Target, a peptidase C39-like domain-containing protein from Treponema: MIDTILKQNSKGMYKDIREVGCFFVSCLTIAQMKEGKTLTVEQYNSLWDEAHKAGYMYERRVLVSDKIINLAFKSLGSSKKAFEVGTDQADFYDWVKSHPDYKKVDACIEKIEQEEGAAYPYHFRVVNKEGELLFDPYSPQVKKGGSERIIWYRIIDKA

Starting minibinder: METIEVTEDSLYYVVIIEKPKGQLAPVTNDYEEGLKSYKELKSKGVNVYFEEMTVKELLKLMGY

Backbone model:
């Protein structure tokens, strides 16, 4: 039930998640989409703490995004694992077509540039490998001024 | 889970993919995972480098 996946600005989220948690929430969203299961506000807050304790985040910034996705899989009872397989700026679609692992790309997060005059220069959201929006962690949807980069993940189910 | 204290000088491992407009590659705080990722990409013919970065350097690379 994708319509029940929580936005970063949901009531009860830590203030830090609500203000700057779009990358973190995008990671948790990928796991929820792949499992068809949702996390509670309490789980979002707990995973935020766990990600910092594990060294996957530094001062509210995501450093190791695929391991955050994997914390979410574990919380959902899944054996699935995500692996970051690439990232690209301006040439995403040209590089994607030529990359030998293109058909193995299972999930994407896009770092967008917000429109001029926005309070923040960037935002993260879940897209498919064609660049189409699947989920914006913020409500209402953040307006896209441009694309700064796209991050690709391969997701492997347990053997 | 053991708590890891992260500072500006903490080390992360980055697999950098070099392209005409090349950009950021997978990041991990686990050396063996980073090395494995590097070897897999290199074996597929990707022009790739394995870099050790401080958090300070990584934040600059990521555009924070």
């Amino acid at each position: 039930m994708i319509d029940t996946i929580l936005k970063q600005n949901s009531k009860g989220m830590y203030k830090d998640i609500r203000e700057v948690g779009c990358f973190f929430v995008s990671c948790l969203t990928i796991a929820q989409m792949k499992e068809g299961k949702t996390l509670t506000v309490e789980q979002y807050n707990s995973l935020w703490d766990e990600a910092h304790k594990a060294g996957y985040m530094y001062e509210r910034r995501v450093l190791v995004s695929d391991k955050i996705i994997n914390l979410a899989f574990k919380s959902l009872g899944s054996s699935k694992k995500a692996f970051e397989v690439g990232t690209d700026q301006a040439d995403f679609y040209d590089w994607v077509k030529s990359h030998p692992d293109y058909k193995k790309v299972d999930a994407c997060i896009e770092k967008i540039e917000q429109e001029e005059g926005a309070a923040y220069p960037y935002h993260f959201r879940v897209v498919n490998k064609e660049g189409e929006l699947l989920f914006d962690p913020y409500s209402p949807q953040v307006k896209k001024g441009g694309s700064e980069r796209i991050i690709w993940y391969r997701i492997i189910d347990k053997a | 889970m053991e708590t890891i204290e992260v500072t500006e000088d903490s080390l992360y491992y980055v697999v950098i993919i070099e392209k005409p407009k090349g950009q950021l590659a997978p990041v991990t705080n686990d050396y063996e995972e980073g090395l494995k990722s590097y070897k897999e990409l290199k074996s597929k013919g990707v022009n790739v480098y394995f870099e050790e970065m401080t958090v300070k350097e990584l934040l600059k690379l990521m555009g924070y």

All structures and binding effects here were computed, not measured.

## Mutant 1

The predicted binding outcome for K19T+Y31K+M62L, compared with the starting design, was a gain. Thr19 gave up lysine's salt bridge to target Asp88 and its contact with Trp95, and binder Lys21 lost its bridge to target Asp91. Position 31 made no steady contact either way, while Leu62 kept methionine's contacts with target Leu63 and Lys111. These changes did not explain the gain. The mutant became the template, the best design so far and the base for further mutations.

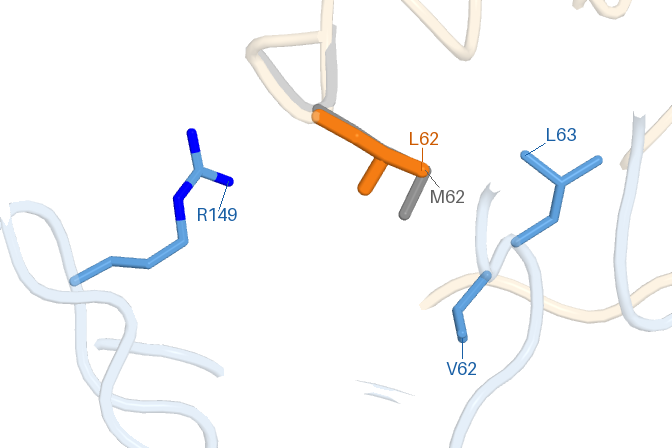
M62L, with the old side chain in gray, the new one in orange, and target Val62, Leu63 and Arg149 in blue. In every panel, a dashed line is a polar contact in that particular model; a bond that most other predictions lack is treated as absent in the text.

## Mutant 2

Of the template and T28D+L41I+L62W, the better predicted binder was the template. Binder Thr28 and Leu41 had only grazed the target, whereas Leu62 had rested against target Leu63. Tryptophan may have been too bulky there, but the mutant could not be placed reliably, so the cause stayed uncertain.

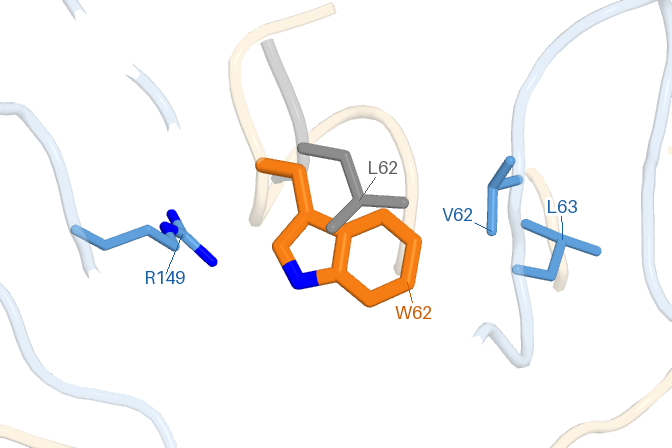
L62W beside target Val62, Leu63 and Arg149.

## Mutant 3

For M1Y+E2D+V27F, predicted binding was much lower. Binder Met1 had lain against target Glu50, Ala54 and Leu71, while binder Glu2 and Val27 had made only marginal contact. Either new aromatic ring might have fitted poorly, but there was no dependable model of the complex to show it.

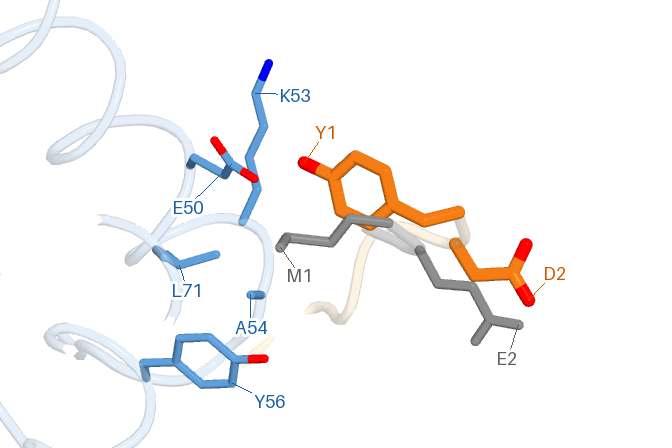
M1Y+E2D laid onto the template's pose, with target Glu50, Lys53, Ala54, Tyr56 and Leu71.

## Mutant 4

For N29A+L59I+L62I, binding was expected to fall sharply. Alanine could not supply the side-chain hydrogen bond from binder Asn29 to the backbone of target Ala54. The isoleucines put β-branching, which helices tolerate less well, where second-helix leucines had met target Tyr58, Arg61 and Leu63. Either change could have mattered, but the mutant's placement was uncertain.

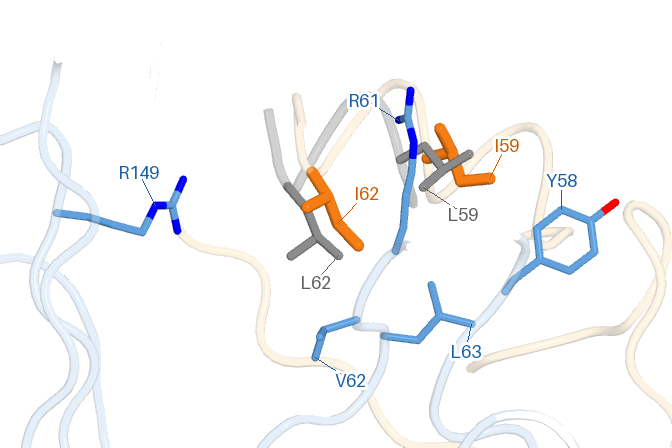
L59I+L62I with target Tyr58, Arg61, Val62, Leu63 and Arg149.

## Mutant 5

E8L+A25S+L62M left predicted binding about the same. Leu8 settled against target Tyr58, which glutamate had only brushed, and Met62 added a backbone hydrogen bond to target Arg149. Ser25 stayed marginal, and binder Leu59 lost contact with target Arg61. The template was kept.

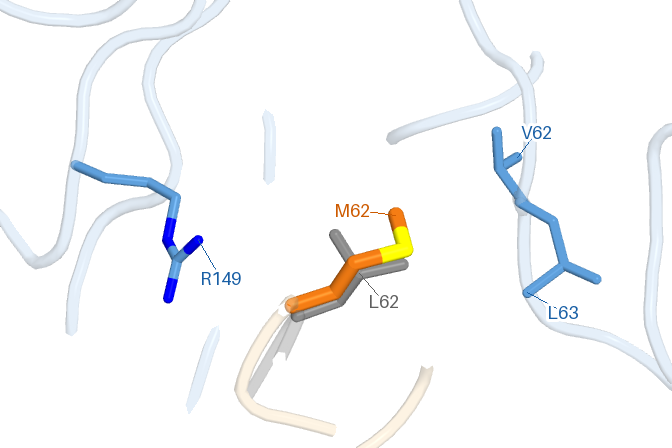
L62M near target Val62, Leu63 and Arg149.

## Mutant 6

In terms of predicted binding, T3Q+T7F+V27H was a step backward from the template. Gln3 kept threonine's contact with target Lys53, and Phe7 still only skimmed target Tyr58. His27 gained a hydrogen bond to the backbone of target Leu63, while binder Met1 lost target Glu50. The contacts gave no clear reason for the loss.

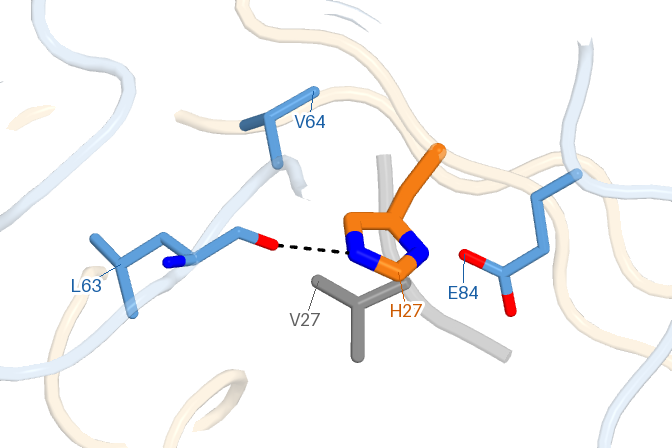
V27H with target Leu63, Val64 and Glu84.

## Mutant 7

The computed outcome for E8I+L41V+V55L, against the template, was a loss. The longer Leu55 reached target Leu63 as well as Tyr58, but binder Leu59 lost target Arg61, perhaps through crowding along the second helix. Ile8 remained barely in reach of target Tyr58, and Val41 lost leucine's faint contact with target Trp95.

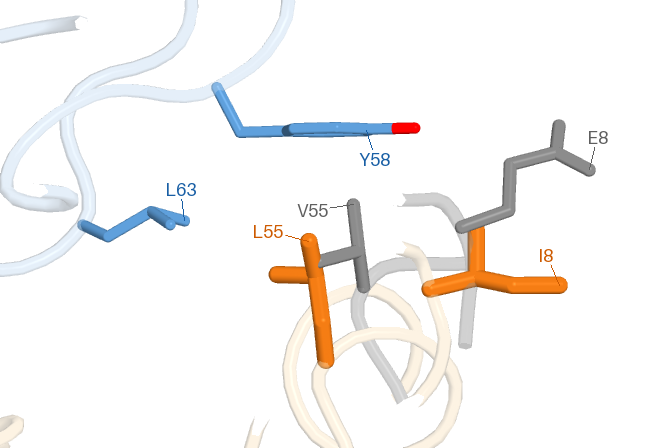
V55L+E8I beside target Tyr58 and Leu63.

## Mutant 8

Between the template and Y12L+T19R+N29I+V46W, the prediction favored the template. Binder Tyr12 and Asn29 had hydrogen-bonded to the target backbone at Gly55 and Ala54 respectively, which aliphatic side chains cannot do. Positions 19 and 46 had made little or no contact. Losing those bonds was a plausible cause, though no trustworthy pose emerged.

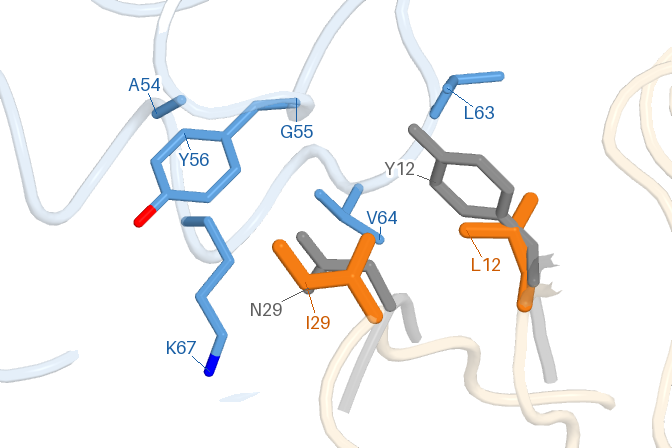
N29I+Y12L with target Ala54, Gly55, Tyr56, Leu63, Val64 and Lys67.

## Mutant 9

For K21R+L24F+L59Y, modelled binding was steady. Arg21 formed a salt bridge with target Asp91, and Tyr59 added a hydrogen bond to the backbone of target Tyr58. Phe24 traded target Asp88 and Phe92 for Glu84 and Val85. The new contacts brought no clear net benefit, and the template stayed.

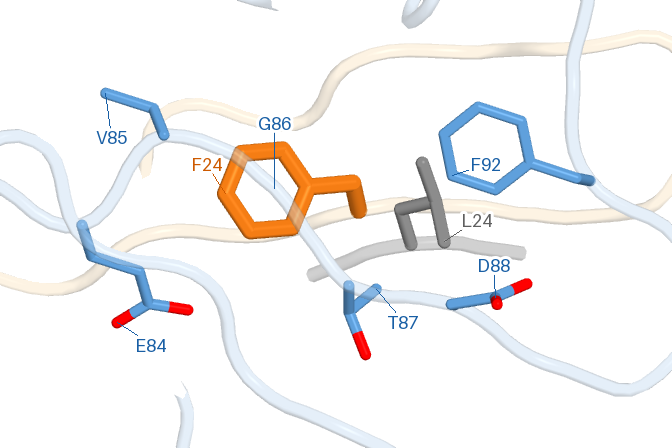
L24F with target Glu84, Val85, Gly86, Thr87, Asp88 and Phe92.

## Mutant 10

For Y12N+T19K+L61W, binding was expected to fall. The short Asn12 lost tyrosine's hydrogen bond to target Gly55 and most of its packing against Leu63 and Val64. Binder Leu62 also came away from target Leu63, while Lys19 and Trp61 made only glancing contact. Removing the tyrosine was the likeliest cause, although it was not tested alone.

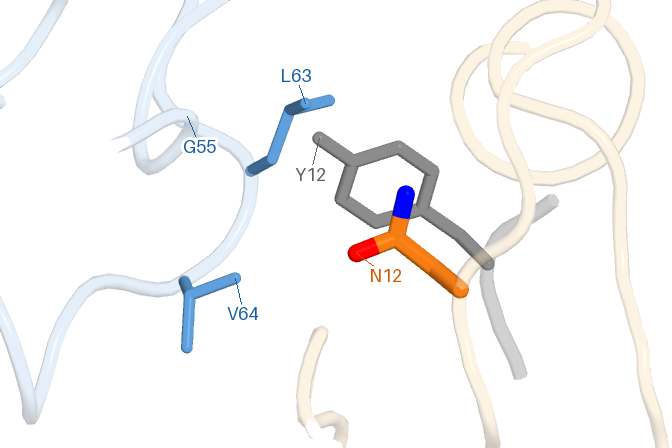
Y12N beside target Gly55, Leu63 and Val64.

## Mutant 11

T3Y+I4R+T28V hurt predicted binding. Tyr3 and Arg4 preserved the earlier contacts with target Lys53 and Ala54. Val28 lost threonine's light touch on target Val64 and Lys67, and neighboring binder Asn29 lost its hydrogen bond to target Ala54, which may have accounted for the decline.

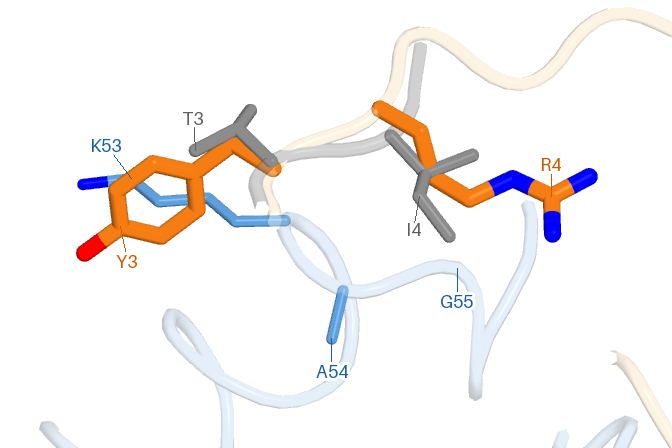
I4R+T3Y with target Lys53, Ala54 and Gly55.

## Mutant 12

In modelled binding, T19N+N29R was a step back from the template. Asn19 gained contact with target Trp95. Arg29 lay against target Gly55 but gave up asparagine's hydrogen bond to Ala54 and its contact with Tyr56, suggesting that this part of the target suited a short amide better than a long cation.

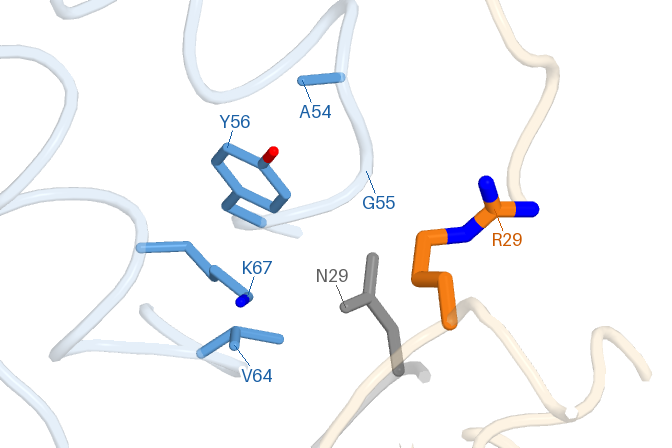
N29R with target Ala54, Gly55, Tyr56, Val64 and Lys67.

## Mutant 13

The predicted outcome for T3Y+A25S+P26S, relative to the template, was a gain. In the binder's second strand, Ser25 formed a backbone-to-backbone hydrogen bond with target Thr87. Tyr3 and Ser26 kept the contacts with target Lys53 and Glu84 respectively. A25S had not made that bond in mutant 5, so removing the rigid proline may have let the strand adjust. All three mutations entered the template.

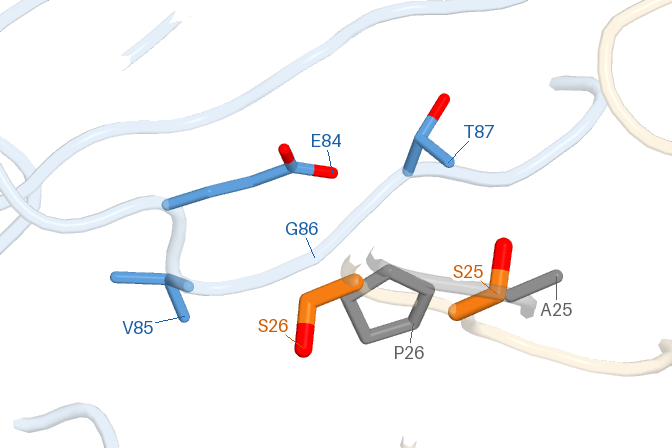
A25S+P26S along target Glu84, Val85, Gly86 and Thr87.

## Mutant 14

Of the template and E5N+S37R, the better predicted binder was the mutant. Arg37 reached from the first helix to lie against target Val85 and hydrogen-bond to its backbone, where serine had made no steady contact. Position 5 had no steady partner before or after. Arginine's reach was the visible explanation, but removing a negative charge could also have helped. Both mutations were carried forward.

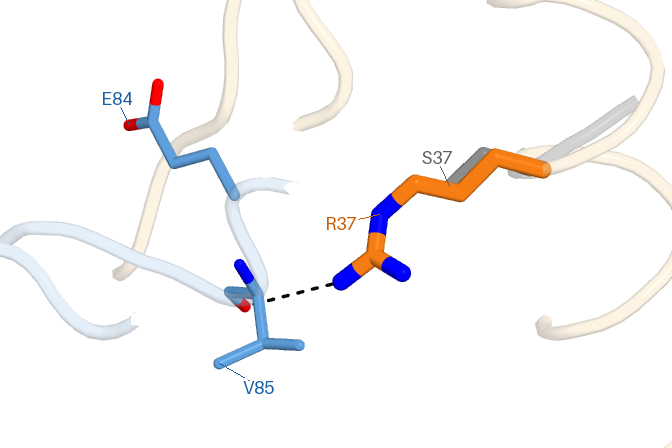
S37R beside target Glu84 and Val85.

## Mutant 15

For I4R+E8L+D9E+L62M, predicted binding was higher. Arg4 released isoleucine's hold on target Lys53 and Ala54, while binder Tyr3 gained a hydrogen bond to target Asp49 and contact with His52. Leu8 met target Tyr58, Met62 made backbone hydrogen bonds to target Lys111 and Arg149, and Glu9 stayed unengaged. E8L and L62M had brought no net gain in mutant 5, so the rearranged N-terminal loop may have contributed. This mutant became the template.

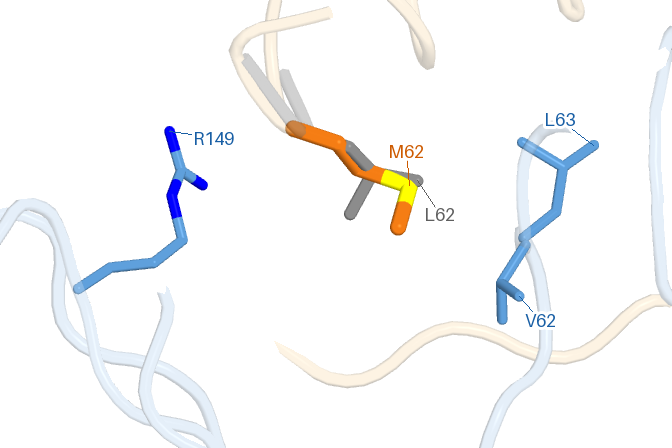
L62M with target Val62, Leu63 and Arg149.

## Mutant 16

For Y3E+S25D+L61I, binding was expected to drop steeply. Glu3 lost tyrosine's contacts with target Asp49 and His52, and binder Asn5 lost the hydrogen bonds it had by then formed to the target backbone at His52 and Lys53. Asp25 bonded to target Gly86 instead of Thr87, and Ile61 lost a backbone bond to target Gln89. Repulsion between the new carboxylates and target Asp49 or Glu84 may have played a part.

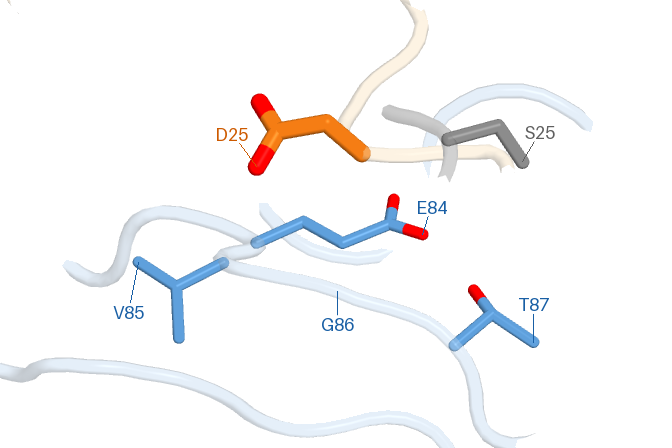
S25D along target Glu84, Val85, Gly86 and Thr87.

## Mutant 17

V6L+L8M+Y12N+L58F greatly weakened predicted binding. Leu6 and Met8 still met target Tyr58, and Phe58 still met target Leu63. Asn12 again lost the bond to target Gly55 and the close packing against Leu63 and Val64, while binder Tyr3 came away from target Asp49 and His52. As in mutant 10, losing binder Tyr12 was a likely contributor.

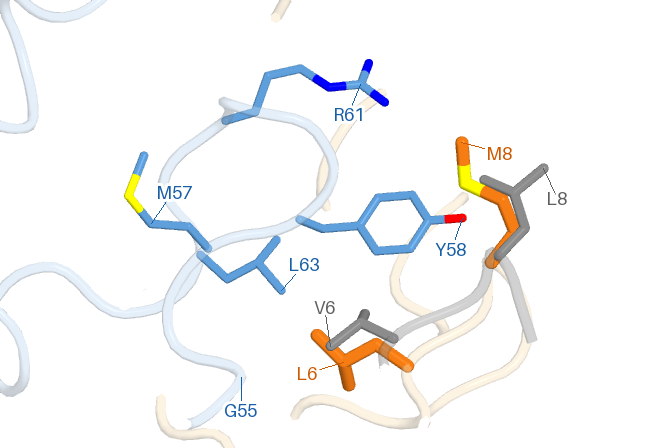
V6L+L8M with target Gly55, Met57, Tyr58, Arg61 and Leu63.

## The best design

Mutant 15 was the best overall and was predicted to bind far better than the start, with a confidently modelled interface. It carried T3Y+I4R+E5N+E8L+D9E+K19T+A25S+P26S+Y31K+S37R, with position 62 back at methionine.

Its sequence: MEYRNVTLESLYYVVIIETPKGQLSSVTNDKEEGLKRYKELKSKGVNVYFEEMTVKELLKLMGY

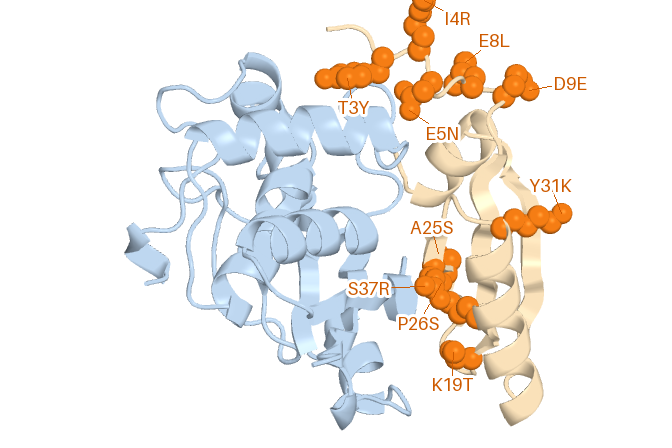
The final complex, with the target in pale blue, the binder in pale orange and the side chains that differ from the start as orange spheres.

## What the predictions favored

The predictions favored nonpolar cover for target Tyr58, from binder Val6, Leu8, Val55 and Leu59, and for target Leu63, from binder Tyr12, Leu58 and Met62. Around this patch, they favored side chains that could both pack and hydrogen-bond: binder Tyr12 to the backbone of target Gly55, binder Asn29 to that of target Ala54, and binder Tyr3 to target Asp49.

Binder Ser25, followed by serine in place of proline, paired with the backbone of target Thr87, and the binder's C-terminal backbone bonded to target Gln89, Lys111 and Arg149. Binder Asn5 bonded to the target backbone at His52 and Lys53, and binder Glu33 formed a salt bridge with target Lys67. Binder Arg37 was retained, though its contact did not persist in the final model.

Because mutations came in groups, the changes to avoid were inferred: replacing binder Tyr12 or Asn29, placing acids at binder positions 3 and 25, and putting tryptophan or isoleucine into the contacting positions of the second helix. Extra contacts from larger side chains were not enough on their own, and the predictions favored keeping the hydrogen bonds to the target backbone at Ala54 and Gly55.